# Mutating a minibinder against P2 phage GpR

The target is P2 phage tail completion protein R (GpR).

Target sequence: MSKLQCLTQFLKANLPERVWKTEFTSEMDEIQFIPAQKEVGLDQYQMLIQKFEAVIAWGRFPYRELDPRYIPLLINAWLAEQDNVLGESNLEQEPPSMTVDVDGETAVVVVTLSLAEPIVMKEDTLGIIPFEGKKWSIVDPQIGFAEHADIYRDVKDDN

Starting binder sequence: SLRAIVDAAQNAAEIARRRKGQGRKKQVKYAKVLFLQNEGVIEAAIEETDEPKRGKRLFKELKQTRDHEERLEIAEELLELLEDYVEEEERR

Predicted starting complex, target first:
């Protein structure tokens, strides 16, 4: 499960249900893969850091029923429990920031922040990655990649 | 639905035009990720427009452009194309 999915689940668990009855978006933007090789176990090797800008938005946030400042409070509480991948790697970090644009009974709320997570591979004789005389496979593949690959192998010709 | 996606992205672009600085950047990012999150629907709609090659080029440029002013212009052109298609579909 990606860090963005974990953050999204954390927000869903801690904000009232009426917030989720609106348009909601949680997506990665400006994805980068930064070389960051290190051994992380007997059969695992970190190859990259994936860095991205998280964009989290509500199209019709009920600002009269819930203070939108709960969103950055929850995000910062969650961040305080995470490994500091960006800082430890000397990568530029955008702190969480939010805009609120009121339109009648609701508001457009957009939050952006920098997130990063290591991309790790494990030794696997059936793996497709050749490295240092061995074969490797990805550990905990990104949901988008895994879903996309599985779906296309089962659905011929339509895409 | 495509109407909902287009309406949300148009609203974000309109807000972006009223804002400056970081506020504008955020709305432009929101418009972009609305397209990315709904890529399949958007690509299918582009194929059905009167200018599918132009729509494909605009969507590719939207994904690749880093400058927020250019990104806003690209998003607005793409929205114009998609709005025309949505209006024609609703007329049927």
């Amino acid at each position: 499960m990606s860090k963005l999915q974990c953050l999204t689940q954390f927000l869903k668990a801690n904000l009232p249900e009426r917030v989720w009855k609106t348009e909601f978006t949680s997506e990665m933007d400006e994805i980068q893969f930064i070389p960051a090789q290190k051994e992380v176990g007997l059969d695992q090797y970190q190859m990259l850091i994936q860095k991205f800008e998280a964009v989290i938005a509500w199209g019709r946030f009920p600002y009269r029923e819930l203070d939108p400042r709960y969103i950055p409070l929850l995000i910062n509480a969650w961040l305080a429990e995470q490994d500091n991948v960006l800082g430890e790697s000397n990568l530029e970090q955008e702190p969480p920031s939010m805009t609120v644009d009121v339109d009648g009974e609701t508001a457009v709320v957009v939050v952006t922040l920098s997130l990063a997570e290591p991309i790790v591979m494990k030794e696997d004789t059936l793996g497709i990655i050749p490295f240092e005389g061995k074969k490797w496979s990805i550990v905990d593949p990104q949901i988008g990649f895994a879903e996309h690959a599985d779906i296309y192998r089962d659905v011929k010709d339509d895409n | 639905s495509l109407r909902a996606i287009v309406d949300a992205a148009q609203n974000a672009a309109e807000i972006a035009r009223r804002r400056k600085g970081q506020g504008r950047k955020k709305q432009v990012k929101y418009a972009k990720v609305l397209f990315l999150q709904n890529e399949g629907v958007i690509e299918a709609a582009i194929e059905e427009t009167d200018e599918p090659k132009r729509g494909k080029r605009l969507f590719k440029e939207l994904k690749q452009t880093r400058d927020h002013e250019e990104r806003l212009e690209i998003a607005e052109e793409l929205l114009e194309l998609l709005e025309d298609y949505v209006e024609e579909e609703e007329r049927r």

All structures and binding effects described here are inferred by computation, not observed in experiments.

## Mutant 1

Problem: The starting binder is the first parent. What happens with asparagine in place of both Arg19, in a loop, and Gln37, on helix 2?

Solution: Predicted affinity is far lower. In the parent, Arg19 forms a salt bridge with target Asp101 and a hydrogen bond to the backbone of target Val100, while Gln37 rests against target Thr25. Short, neutral asparagine may miss these partners, but the mutant cannot be placed reliably, and neither mutation can be blamed alone.

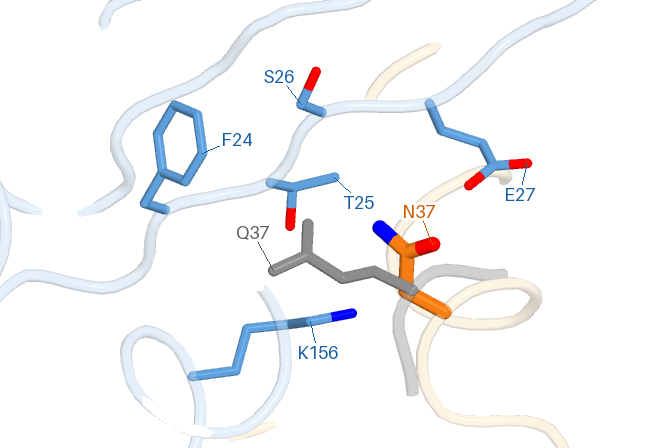
Asparagine (orange) in place of Gln37 (gray), with target residues in blue, including Phe24, Thr25, Ser26 and Glu27. Dashes in these pictures mark polar contacts in a single prediction; only those that persist from model to model count as bonds in the text.

## Mutant 2

Problem: What does phenylalanine in place of Tyr30 do on the binder's helix 2?

Solution: Predicted affinity is about the same, so the parent stays. Phenylalanine keeps the ring's contacts with target Ala57, Val108 and Val110 and adds target Thr25 and Gly59. On this largely nonpolar patch, the hydroxyl appears dispensable.

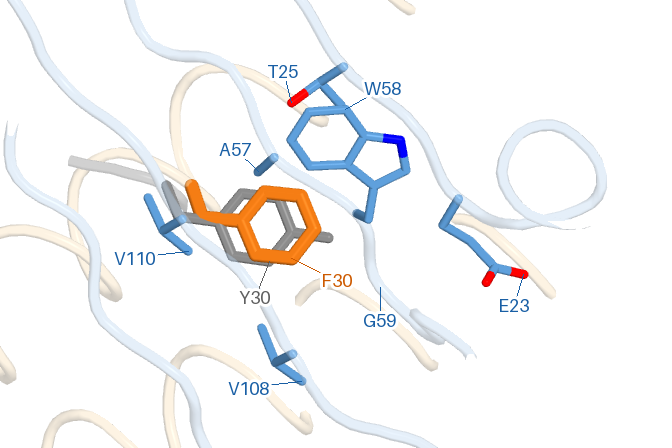
Phenylalanine in place of Tyr30, with target Thr25, Ala57, Gly59, Val108 and Val110.

## Mutant 3

Problem: How does the binder fare with isoleucine in place of Asn11, on helix 1, and asparagine in place of Tyr30?

Solution: There is a large predicted loss, with no dependable model of the complex. The parent's Asn11 only grazes target Val108, whereas Tyr30 covers target Ala57, Val108 and Val110. Trading that ring for a small polar group is a plausible cause, though isoleucine may contribute.

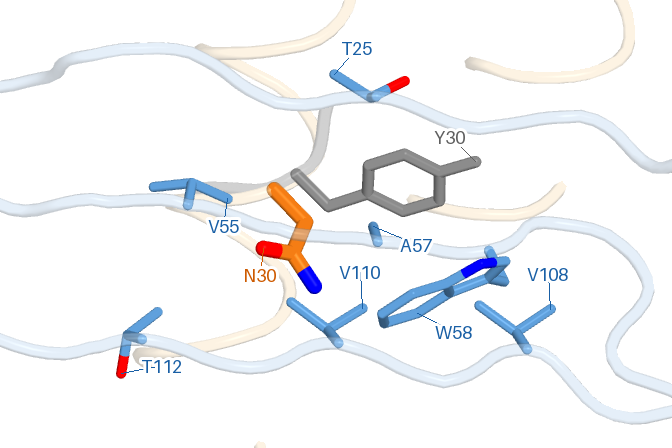
Asparagine in place of Tyr30, overlaid on the parent's pose, with target Ala57, Val108 and Val110.

## Mutant 4

Problem: What follows from aspartate in place of Glu51, in a binder loop?

Solution: The modelled interaction is essentially as strong as before, and the parent is kept. Neither acid makes lasting contact with the target. Elsewhere, binder Lys29 gains a salt bridge to target Asp29, while binder Arg71 loses its bridges to target Asp29 and Glu30.

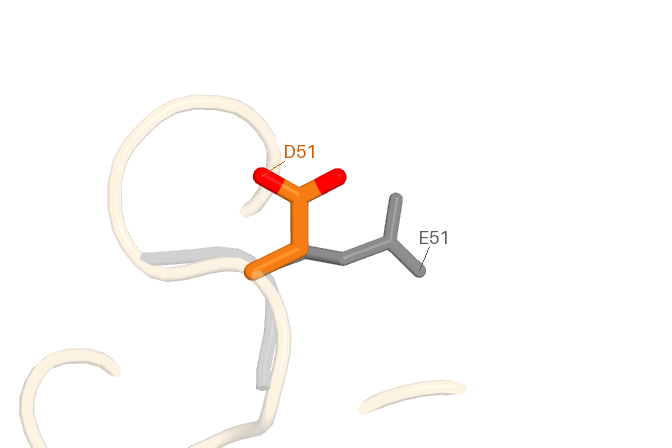
Aspartate in place of Glu51, with the parent overlaid on the mutant's pose and no target residue near enough to show.

## Mutant 5

Problem: What is the effect of threonine in place of Gly23, early in the binder's helix 2?

Solution: Predicted affinity hardly moves, so glycine stays. Glycine skims target Thr99, and threonine only brushes target Thr99 and Asp101. There seems to be room for this side chain but little for it to grip.

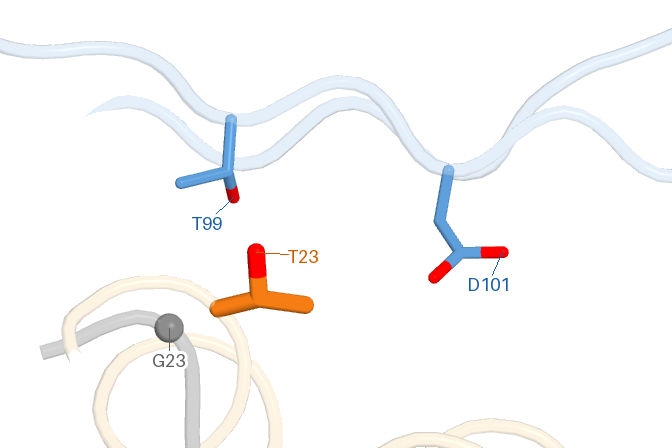
Threonine in place of Gly23, with the parent overlaid on the mutant's pose, near target Thr99 and Asp101.

## Mutant 6

Problem: Helix 1 of the binder receives arginine in place of Ile15. What is the result?

Solution: The modelled interaction gets much weaker. Isoleucine lies against target Asp101 and Val108. Arginine could in principle pair with the aspartate, but no credible bound arrangement emerges, suggesting that this spot suits a compact nonpolar side chain better than a long charged one.

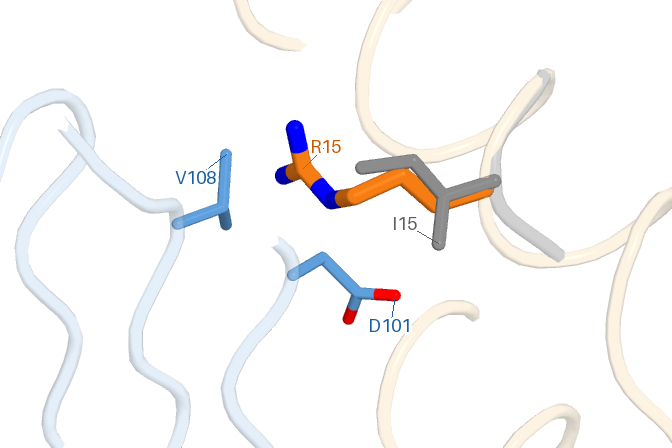
Arginine in place of Ile15, overlaid on the parent's pose, with target Asp101 and Val108.

## Mutant 7

Problem: What comes of histidine in place of Gln22 and tyrosine in place of Leu34, both on the binder's helix 2?

Solution: Predicted affinity falls sharply. In the parent, Gln22 has only glancing contact with target Glu94, as does Leu34 with target Thr25. Such light contacts do not explain the loss. The rings might crowd the interface, but the mutant's placement is too uncertain to tell.

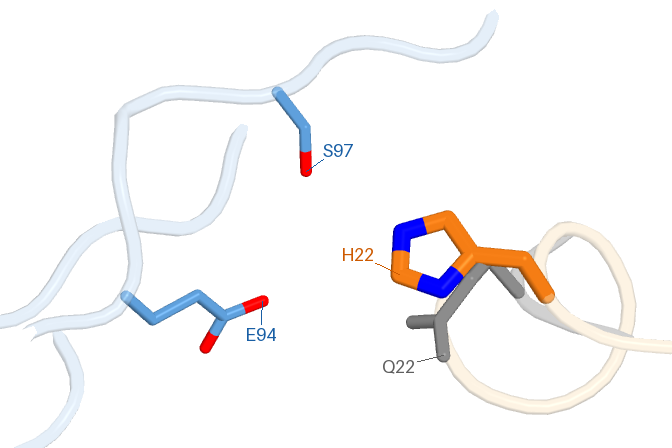
Histidine in place of Gln22, overlaid on the parent's pose, with target Glu94 and Ser97.

## Mutant 8

Problem: How does the binder respond to valine in place of Ile15 and, on helix 2, tyrosine in place of Lys32?

Solution: The result is a predicted loss, without a trustworthy bound structure. Valine offers less surface than isoleucine to target Asp101 and Val108, and tyrosine cannot reproduce lysine's salt bridge with target Asp29. Either mutation could be responsible.

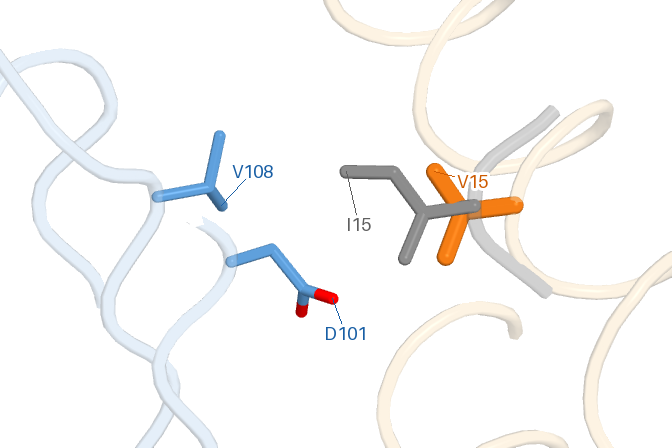
Valine in place of Ile15, with target Asp101 and Val108.

## Mutant 9

Problem: What happens with methionine in place of the binder's Gln37?

Solution: Predicted affinity is much lower, and the binding geometry is unresolved. Glutamine sits against target Thr25. Methionine is similar in length but lacks the amide, so polarity may matter here, although the parent's modest contact does not account for so large an effect.

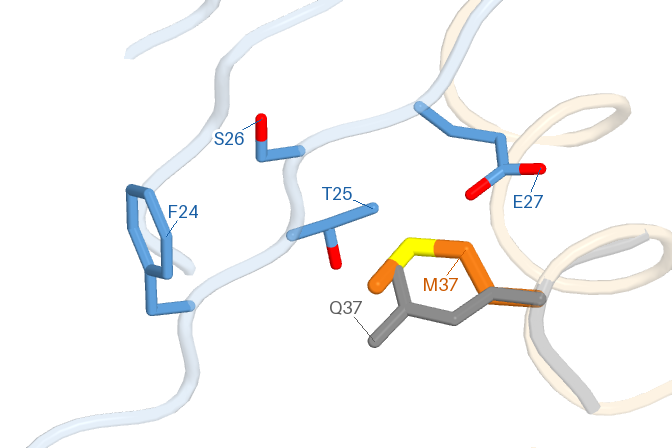
Methionine in place of Gln37, overlaid on the parent's pose, with target Phe24, Thr25, Ser26 and Glu27.

## Mutant 10

Problem: What happens with methionine in place of Lys26, on the binder's helix 2?

Solution: There is a large predicted gain, and this mutant becomes the parent. Lysine hydrogen-bonds to target Ser97 and lies along target Ser97, Met98, Thr99 and Val110. Methionine gives up the bond, keeps the packing and also reaches target Val111 and Thr112. A flexible, uncharged chain probably settles more fully across these strands, without the cost of burying a charge. Nearby, binder Gln27 shifts its hydrogen bond from target Asp101 to Thr99.

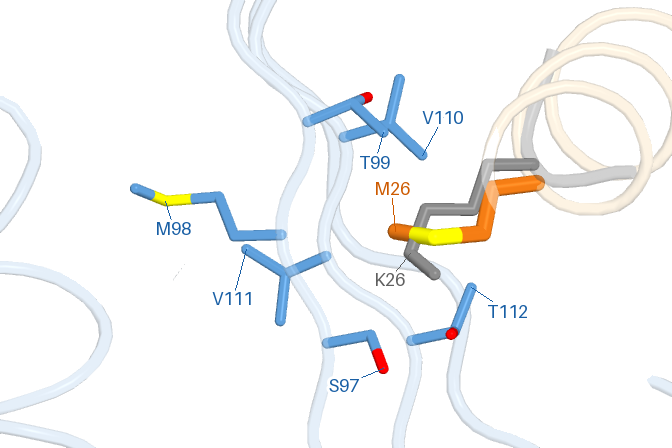
Methionine in place of Lys26, with target Ser97, Met98, Thr99, Val110, Val111 and Thr112.

## Mutant 11

Problem: How does this parent fare with lysine in place of Ala8, on helix 1, and serine in place of Met26?

Solution: The modelled interaction gets weaker. Lysine meets target Glu23 more fully than alanine does. Serine hydrogen-bonds to target Ser97 and Thr112 but retains methionine's packing only at Thr112. The shrunken footprint probably outweighs the new bonds, though the mutations are not tested separately.

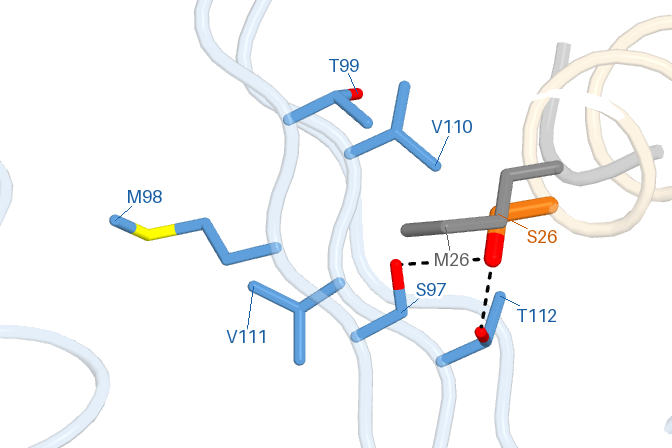
Serine in place of Met26, with target Ser97, Thr99, Val110 and Thr112.

## Mutant 12

Problem: What do leucine in place of Ile15 and asparagine in place of Met26 do to the binder?

Solution: Predicted affinity is lower. Leucine preserves the contacts with target Asp101 and Val108. Asparagine hydrogen-bonds to target Ser97, Thr99 and Thr112, yet packs only against target Val110. Polar bonds again seem a poor exchange for methionine's broad contact, although a cost from leucine cannot be excluded.

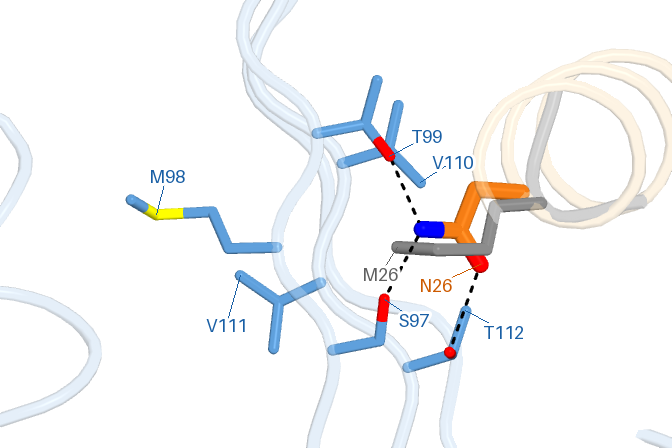
Asparagine in place of Met26, with target Ser97, Thr99, Val110 and Thr112.

## Mutant 13

Problem: The binder takes histidine in place of Ala8 and, on helix 2, serine in place of Val33. What follows?

Solution: The modelled interaction gets stronger, and both mutations pass into the new parent. Histidine leans on target Glu23 and Gly59, where alanine scarcely reaches Glu23. Serine keeps valine's contact with target Glu27 but loses target Val55. Binder Leu34 and Gln37 now meet target Thr25, and Gln37 hydrogen-bonds to the backbone of target Phe24. Smaller, polar serine may let the helix sit closer beside the glutamate, but neither mutation can take sole credit.

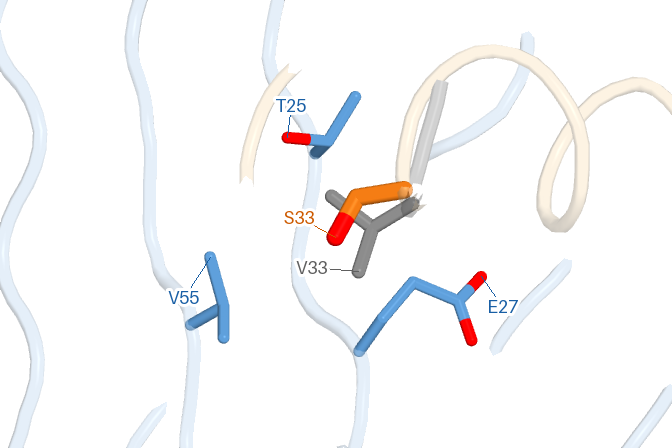
Serine in place of Val33, with the parent overlaid on the mutant's pose, near target Thr25, Glu27 and Val55.

## Mutant 14

Problem: What is the effect of valine in place of Leu36, on the binder's helix 2?

Solution: It brings a predicted loss. Valine contacts target Glu27 more fully than leucine does, and binder Lys32 gains a salt bridge to that glutamate. However, binder Gln37 loses its hydrogen bond to the backbone of target Phe24. That bond, or valine's poorer fit to helices, may count for more than the added contacts.

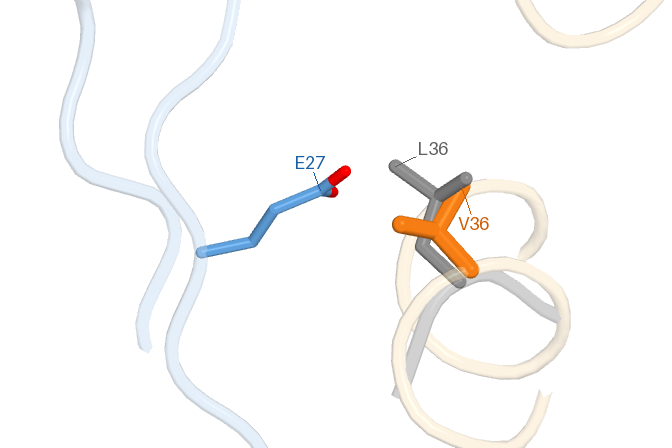
Valine in place of Leu36, with target Glu27.

## Mutant 15

Problem: How does the binder respond to threonine in place of Tyr30 and lysine in place of Ser33?

Solution: Predicted affinity is far lower, and no convincing complex emerges. Threonine probably cannot span target Ala57, Val108 and Val110 as the ring does. Lysine might attract target Glu27, serine's neighbour, but could be too bulky there. Their separate effects are unknown.

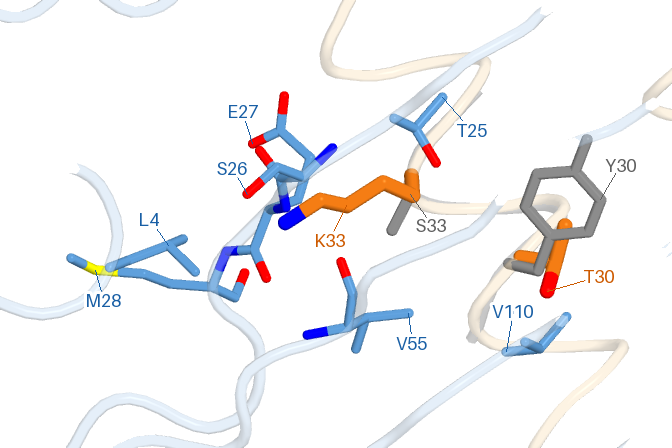
Threonine in place of Tyr30 and lysine in place of Ser33, overlaid on the parent's pose, with target Thr25, Glu27, Val55 and Val110.

## Mutant 16

Problem: What comes of alanine in place of His8 and, on the binder's helix 2, arginine in place of Lys25?

Solution: Predicted affinity is higher, making this mutant the parent. Alanine keeps histidine's contact with target Glu23 but not Gly59. Lysine only grazes target Glu30, whereas arginine forms a salt bridge with target Glu94, perhaps helped by its longer reach. Binder Lys29 also gains a bridge to target Glu53, and binder Tyr30 a hydrogen bond to the backbone of target Glu23. Better charge pairing is a plausible explanation, though arginine's share is not isolated.

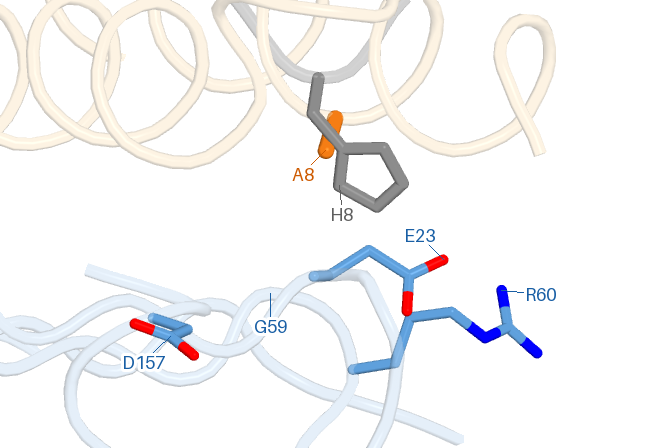
Alanine in place of His8, with target Glu23, Gly59 and Arg60.

## Mutant 17

Problem: How does the binder fare with tyrosine in place of Arg19 and valine in place of Ser33?

Solution: The modelled interaction gets much weaker. Tyrosine still touches target Thr99, but exchanges arginine's salt bridge to target Asp101 for a hydrogen bond and packing. Valine adds target Val55 to serine's contacts with Thr25 and Glu27, while binder Lys29 loses its hold on target Glu53. The lost charge pairs may explain the drop, though either mutation could contribute.

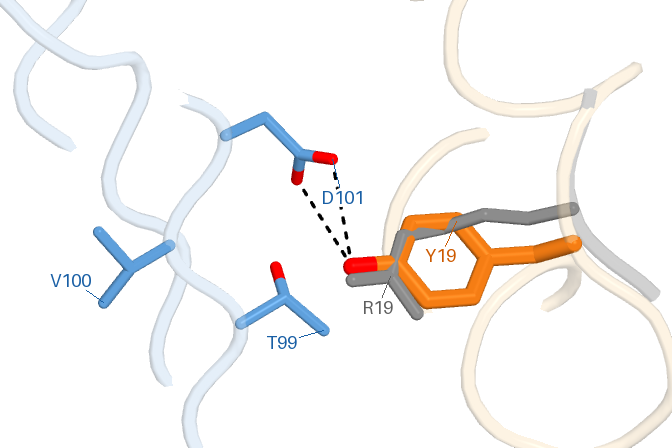
Tyrosine in place of Arg19, with target Thr99, Val100 and Asp101.

## What GpR wants from a binder

Mutant 16 is the best design overall, with far higher predicted affinity than the start. It carries arginine in place of Lys25, methionine in place of Lys26 and serine in place of Val33.

Final binder sequence: SLRAIVDAAQNAAEIARRRKGQGRRMQVKYAKSLFLQNEGVIEAAIEETDEPKRGKRLFKELKQTRDHEERLEIAEELLELLEDYVEEEERR

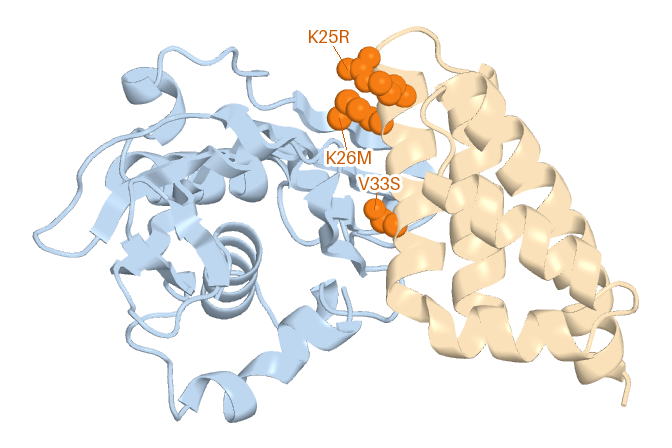
The final complex, with the target in pale blue, the binder in pale orange and side chains that differ from the start as orange spheres.

The predictions favor a helix laid across the target's strands with nonpolar anchors. On the binder, these are methionine at position 26, reaching from target Ser97 to Thr112, and an aromatic ring at 30, over target Ala57, Val108 and Val110. An aliphatic side chain at 15, preferably isoleucine, supports them from helix 1.

Around the anchors, the models favor positive charges facing the target's acids: binder Arg19 with target Asp101, binder Arg25 with target Glu94, binder Lys29 with target Asp29, Glu30 and Glu53, and binder Lys32 with target Asp29. They also favor glutamine at binder position 37, which ends up hydrogen-bonded to the backbone of target Phe24 and Ser26, and probably a small polar residue at 33.

Single mutations argue against arginine at binder position 15, valine at 36 and methionine at 37. Less directly, paired mutations argue against short polar residues at 26, removing the ring at 30 or the charge at 19, and adding rings at 22 and 34 together. Additional hydrogen bonds or salt bridges do not by themselves ensure a predicted gain.